# Fitting a nanobody to the baseplate plug protein gp18

How does a binder cover a surface that is partly greasy and partly charged? Burying nonpolar side chains is favorable, but polar groups stripped of water need new partners. That was the problem posed by a cyanophage baseplate Pam3 plug gp18 domain-containing protein from Methylobacteriaceae, where strands bearing hydrophobic residues lie beside aspartate-rich loops.

Target sequence: MSGTPQEIPMQPGNRTFGVTLAGKPYLMRQLWNDVADPPFYAIDITPANGDTFADGSTLLAGLPLLTGVDLFGQFGYLGIGGKLVVTSDRDTGEDPTQDGLGVTSRLYFIPD

Starting nanobody: QLQLVESGGGLVQAGGSMRLSCAASRNVDDRNMGWHRQAPGKQRELVAKIVFVIPNYADSVKGRFTISRDNTKNTVYLQMNSLKVEDTAVYYCAAIVAETRQRYWGQGTQVTVSS

Residues are numbered sequentially along each chain, without an antibody numbering scheme. All structures were modeled and all binding outcomes predicted, not measured.

Initially, the binder's CDR2 loop lay against the target's strands, while CDR3 reached the target loops around Gly68 and Asp91. Each round mutated the best design so far, called the reference.

## Round 1: V51A and A98P

Following V51A and A98P, the complex was predicted to be about equally stable. In CDR2, alanine gave up valine's contacts with target Gly68 and Thr87. In CDR3, proline kept target Gly68 and added Val69. The effects may have canceled, but neither mutation was tested alone, and neither was kept.

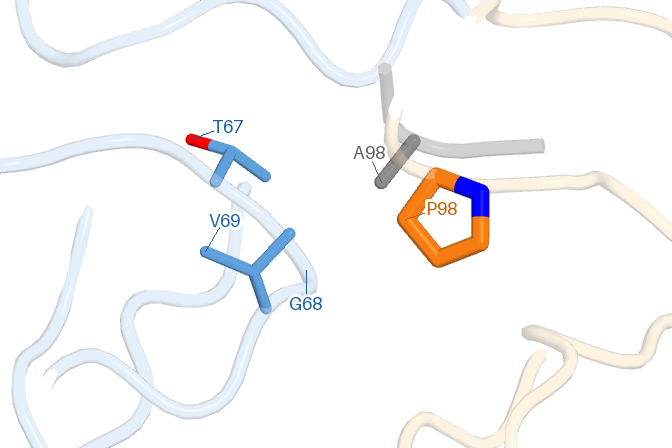
A98P beside target Thr67, Gly68 and Val69, with the old side chain gray, the new one orange and target residues blue. Throughout, dashed lines are the polar contacts of just the one model drawn; the description keeps to bonds found in a majority of the models.

## Round 2: F52Q

The predicted binding outlook for F52Q was strongly negative. Phe52 in CDR2 had rested against target Val69, Asp70, Lys83, Val85 and Ile110, whereas the glutamine variant could not be placed reliably. A polar amide probably suited this largely nonpolar patch poorly, and phenylalanine stayed.

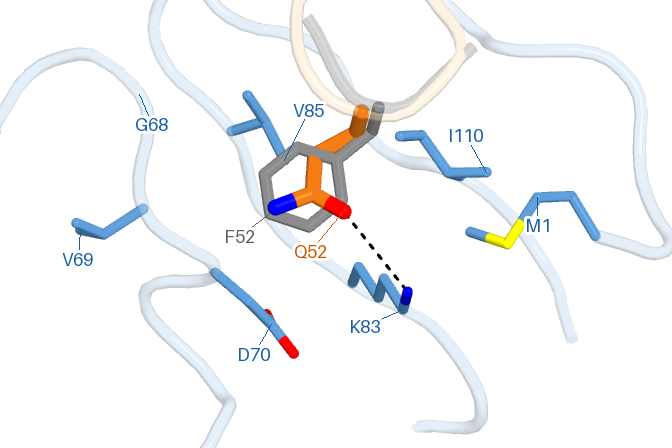
F52Q with target residues including Val69, Lys83, Val85 and Ile110.

## Round 3: F52Y

The F52Y variant's predicted affinity seemed about the same as the reference's. Tyrosine preserved the packing against target Val69, Lys83, Val85 and Ile110, and hydrogen-bonded to the Asp70 backbone. That bond may only have repaid the cost of taking a hydroxyl out of water. The reference was unchanged.

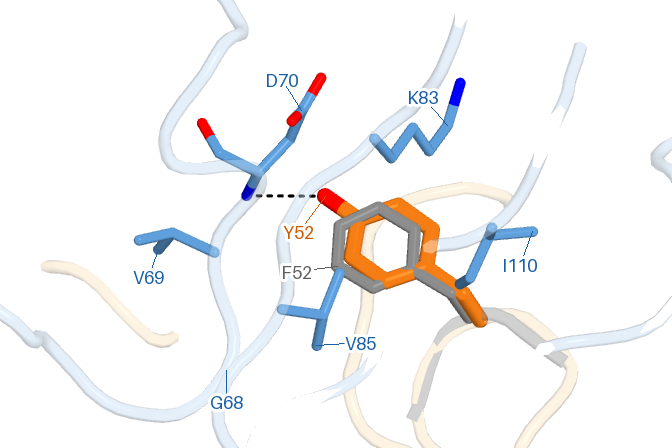
F52Y among target Val69, Asp70, Lys83, Val85 and Ile110.

## Round 4: N32E and N56I

The modeled complex suggested that N32E and N56I together tightened binding. Position 32 in CDR1 had no lasting target contact before or after. In CDR2, Asn56 had only grazed target Asp89, while isoleucine settled against Thr87. Nonpolar packing on that threonine could have helped, though the credit cannot be divided. Both mutations were carried forward.

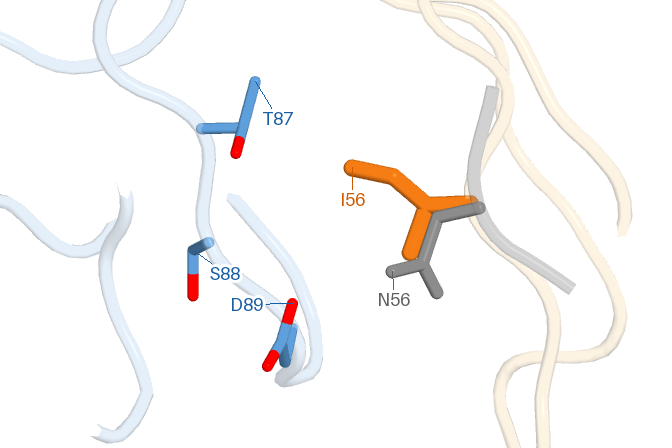
N56I near target Thr87, Ser88 and Asp89.

## Round 5: R31F

Against the target, the R31F variant was predicted to perform better than the reference. Neither side chain at this CDR1 position consistently touched the target, so the contacts do not explain the gain. Phe31 joined the reference.

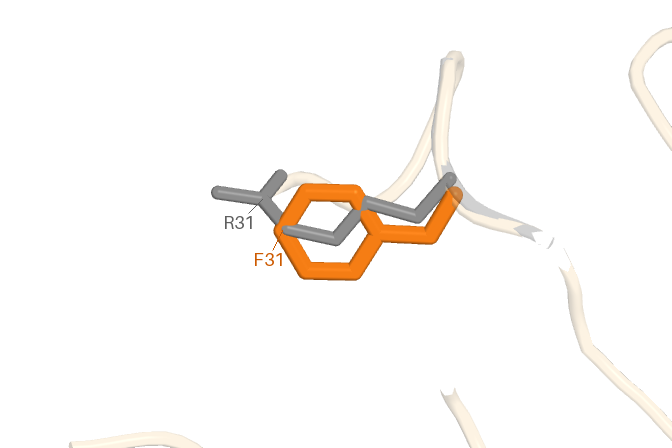
R31F, with no target residue close enough to be drawn.

## Round 6: V53T

The prediction flagged V53T as a possible affinity gain. Val53 in CDR2 had leaned on target Pro5 and Ile110, whereas threonine only brushed these and Ser2. A similarly sized but more polar residue may suit a partly exposed spot, although lighter contact alone explains little. Thr53 was kept.

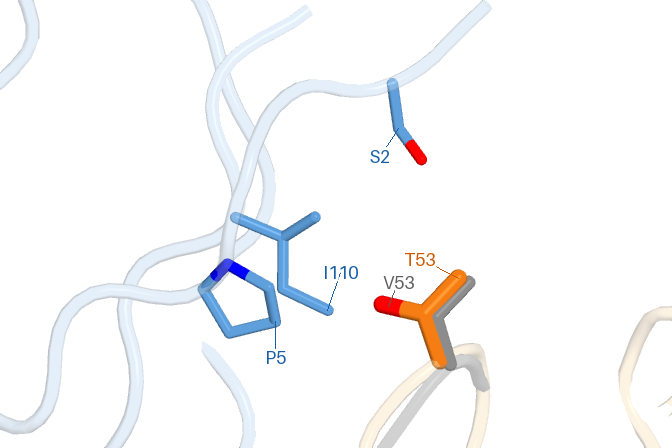
V53T beside target Ser2, Pro5 and Ile110.

## Round 7: I96F

Following I96F, the modeled complex was less stable. Ile96 in CDR3 had made no regular target contact. Phenylalanine reached target Thr67 and Gly93, and binder Glu32 gained hydrogen bonds there too. However, binder His36 and Leu46 let go of target Asp91, and binder Lys49 lost its bond to the target's Arg90 backbone. The ring apparently displaced better interactions than it created, and was dropped.

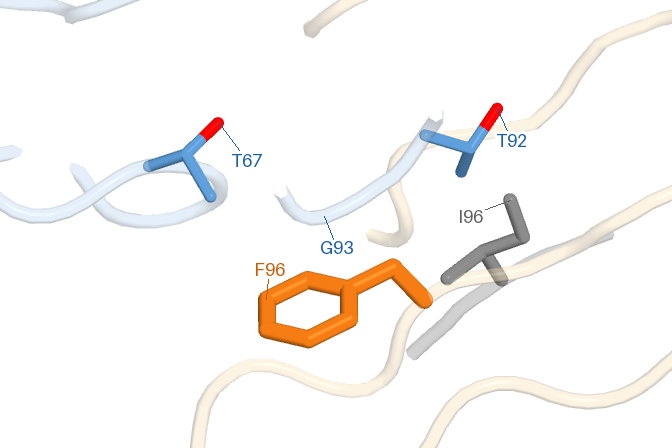
I96F near target Thr67, Thr92 and Gly93.

## Round 8: K49W

For K49W, the computed binding outlook was sharply negative. Lys49 in CDR2 had donated hydrogen bonds to the backbone of target Ser88 and Arg90. With tryptophan, no dependable binding arrangement emerged. A rigid, bulky ring presumably could not replace an amine on a slender, flexible chain, and lysine remained.

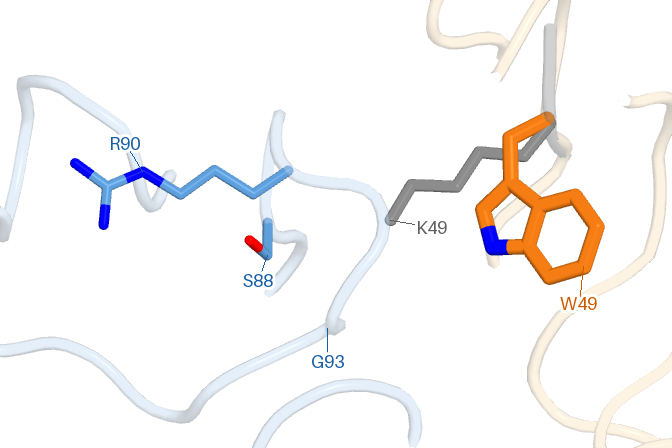
K49W laid onto the earlier design's pose, with target Ser88, Arg90 and Gly93.

## Round 9: F52L

The F52L variant's computed affinity appeared far lower than the reference's. Leucine still met target Lys83, Val85 and Ile110 but lost Val69, and binder His36, Ala98 and Arg101 also shed contacts. Hydrophobicity alone seemed insufficient, perhaps because spanning this patch takes a broad, flat ring. The mutation was discarded.

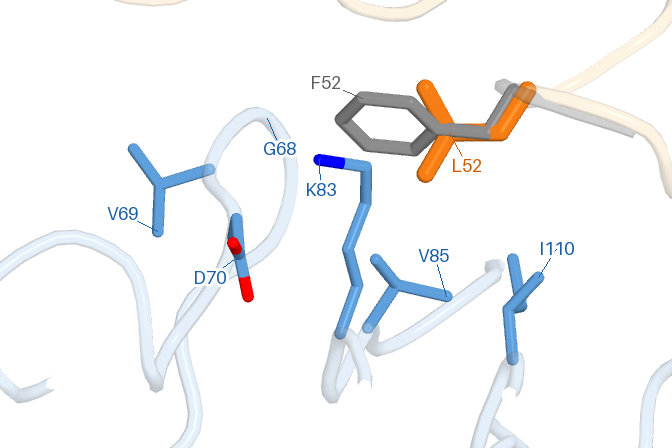
F52L among target Val69, Lys83, Val85 and Ile110.

## Round 10: E99R

The model suggested that E99R tightened binding relative to the reference. Glu99 in CDR3 had touched only target Val69. Arginine kept that contact, reached Leu66, hydrogen-bonded to the Thr67 backbone and formed a salt bridge with Asp95. Binder Arg101 also gained bonds to the backbone of target Asp91 and Thr92. A long, positive side chain plausibly suited these acidic loops, and Arg99 was adopted.

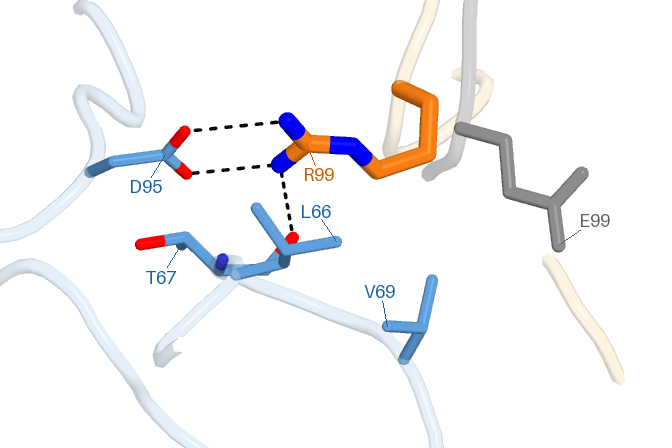
E99R with target Leu66, Thr67, Val69 and Asp95.

## Round 11: F52H

In the predictions, F52H performed worse than the reference. Histidine retained target Val85 and Ile110 and bonded to the Gly68 backbone, but lost Val69, Asp70 and Lys83. Binder Arg99 also lost its polar links to the target. The smaller, more polar ring seemed only a partial substitute, so Phe52 stayed.

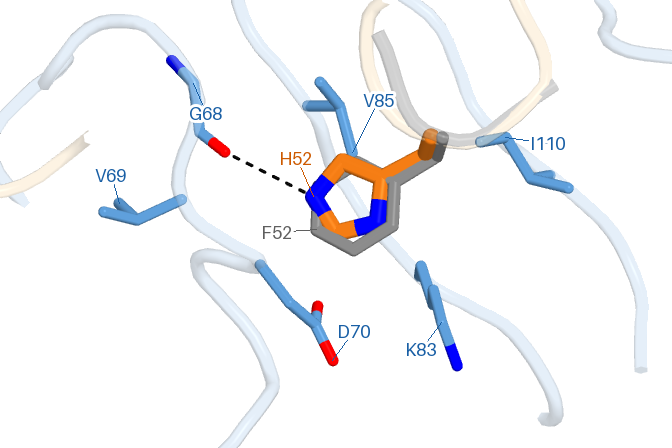
F52H near target Gly68, Val69, Val85 and Ile110.

## Round 12: A98G

The model flagged A98G as a possible affinity loss. Ala98 in CDR3 had sat against target Gly68, while glycine merely skimmed Gly68 and Val69. Binder Arg101 lost its bonds to the target backbone as well. Removing the methyl group may have cost packing and loosened the loop. Alanine was retained.

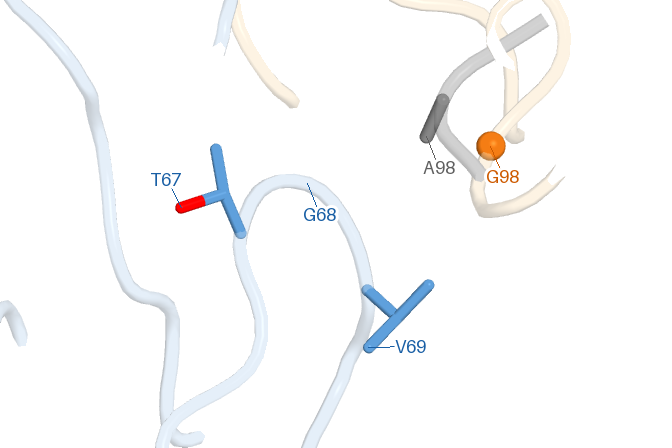
A98G beside target Thr67, Gly68 and Val69.

## Round 13: R103L

After R103L, the complex was predicted to be less stable. Arg103 in CDR3 had engaged target Asp91 through a salt bridge and a backbone hydrogen bond. Leucine, which can form neither with its side chain, made no persistent contact, and binder His36 stopped packing against that aspartate. The reference stood.

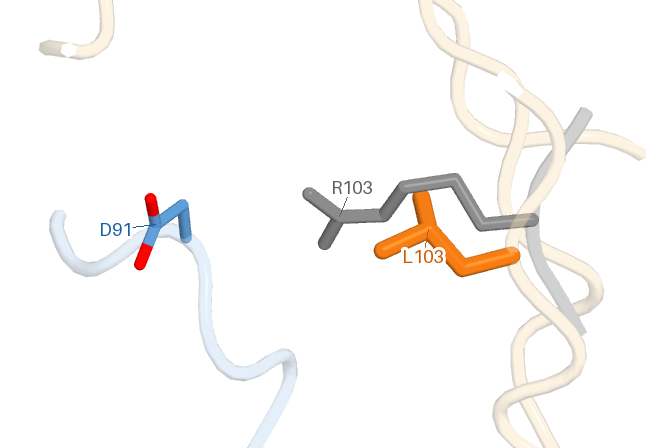
R103L near target Asp91.

## Round 14: K49L

The binding outlook for K49L was predicted to be very poor. Leucine had no amine to offer the backbone of target Ser88 and Arg90, and fell out of contact. Binder His36 and Arg101 also lost their bonds to target Asp91. Together with K49W, this suggested that lysine anchored the surrounding target loop, and it was retained.

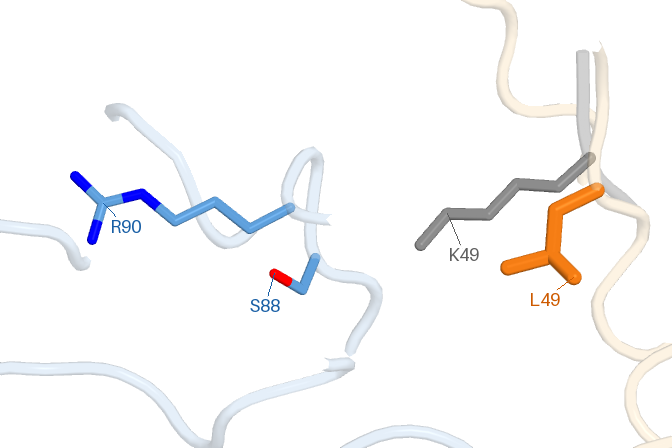
K49L beside target Ser88 and Arg90.

## Round 15: R99W

The R99W variant's modeled affinity seemed lower than the reference's. Tryptophan held on to target Val69 but gave up Leu66, the Thr67 hydrogen bond and the Asp95 salt bridge. Binder Arg101 shifted its bonding from target Asp91 and Thr92 to Gly93. Bulk apparently could not replace arginine's charge and reach, so Arg99 stayed.

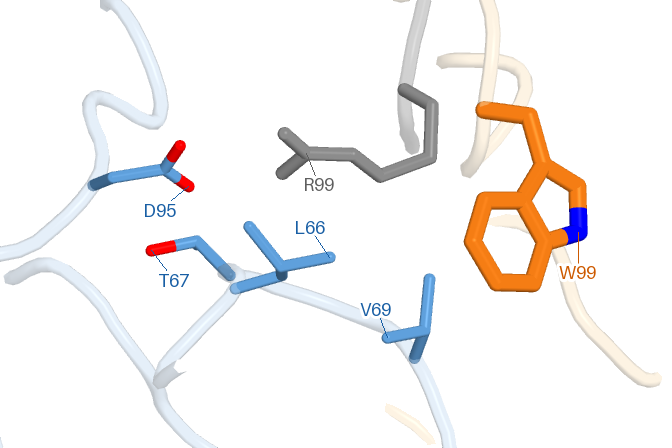
R99W with target Leu66, Thr67, Val69 and Asp95.

## Round 16: R103G

The modeled complex suggested that R103G left binding about unchanged. Glycine lost the same interactions with target Asp91 as leucine had, so those interactions were probably dispensable. Leucine's penalty may instead have reflected its own shape or greasiness, though the contacts do not settle this. The reference kept Arg103.

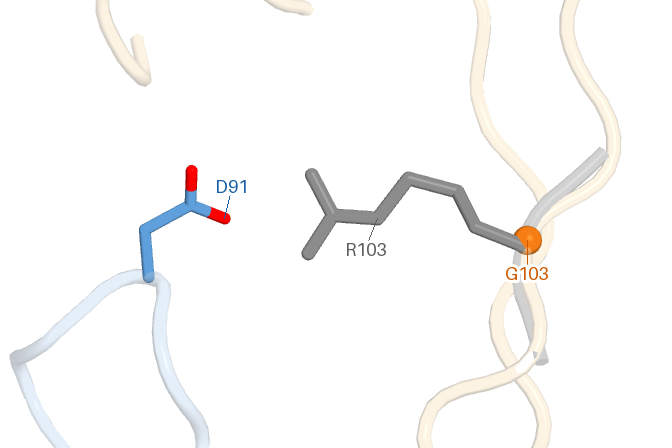
R103G near target Asp91.

## Round 17: R99G

The R99G variant was predicted to perform far worse than the reference. Arginine's network shrank to a glancing contact with target Val69, while binder Ala98 left target Gly68 and binder Arg101 lost its backbone partners. Losing packing as well as charge, perhaps with added loop flexibility, could explain why glycine fared worse than tryptophan. It was not kept.

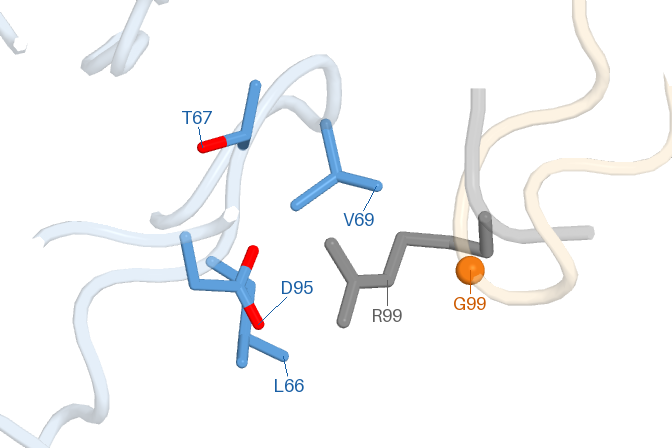
R99G with target Leu66, Thr67, Val69 and Asp95.

## What this target wants from a binder

The best design emerged in round 10 and carried R31F, N32E, V53T, N56I and E99R. It was predicted to bind far better than the start, with a confidently modeled interface.

Final nanobody: QLQLVESGGGLVQAGGSMRLSCAASRNVDDFEMGWHRQAPGKQRELVAKIVFTIPIYADSVKGRFTISRDNTKNTVYLQMNSLKVEDTAVYYCAAIVARTRQRYWGQGTQVTVSS

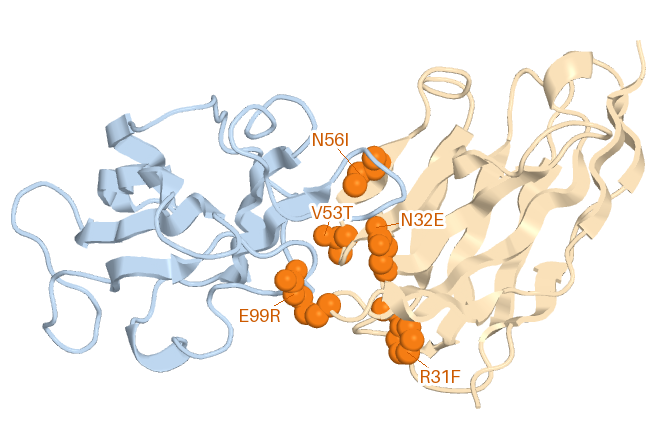
The final complex, with the target pale blue, the binder pale orange and side chains that differ from the start as orange spheres.

The predictions favored an interface built on binder positions 49, 52 and 99. Position 49 called for lysine, donating hydrogen bonds to the target backbone at Ser88 and Arg90. Position 52 called for phenylalanine or tyrosine, spanning target Val69, Val85 and Ile110. Position 99 did best with arginine, linking the target's Thr67 backbone to Asp95.

In support, binder Ile54 and Ile56 packed against the strands, Ala98 met target Gly68, and binder His36 and Arg101 held the target's Asp91 loop. The models also preferred binder Phe31 and Thr53, for unclear reasons, and accepted glycine at 103.

The predictions argued against glutamine, leucine or histidine at 52, tryptophan or leucine at 49, and glutamate, tryptophan or glycine at 99. They also disfavored glycine at 98, leucine at 103 and phenylalanine at 96, where new contacts came at the expense of the existing hold on the target's acidic loop.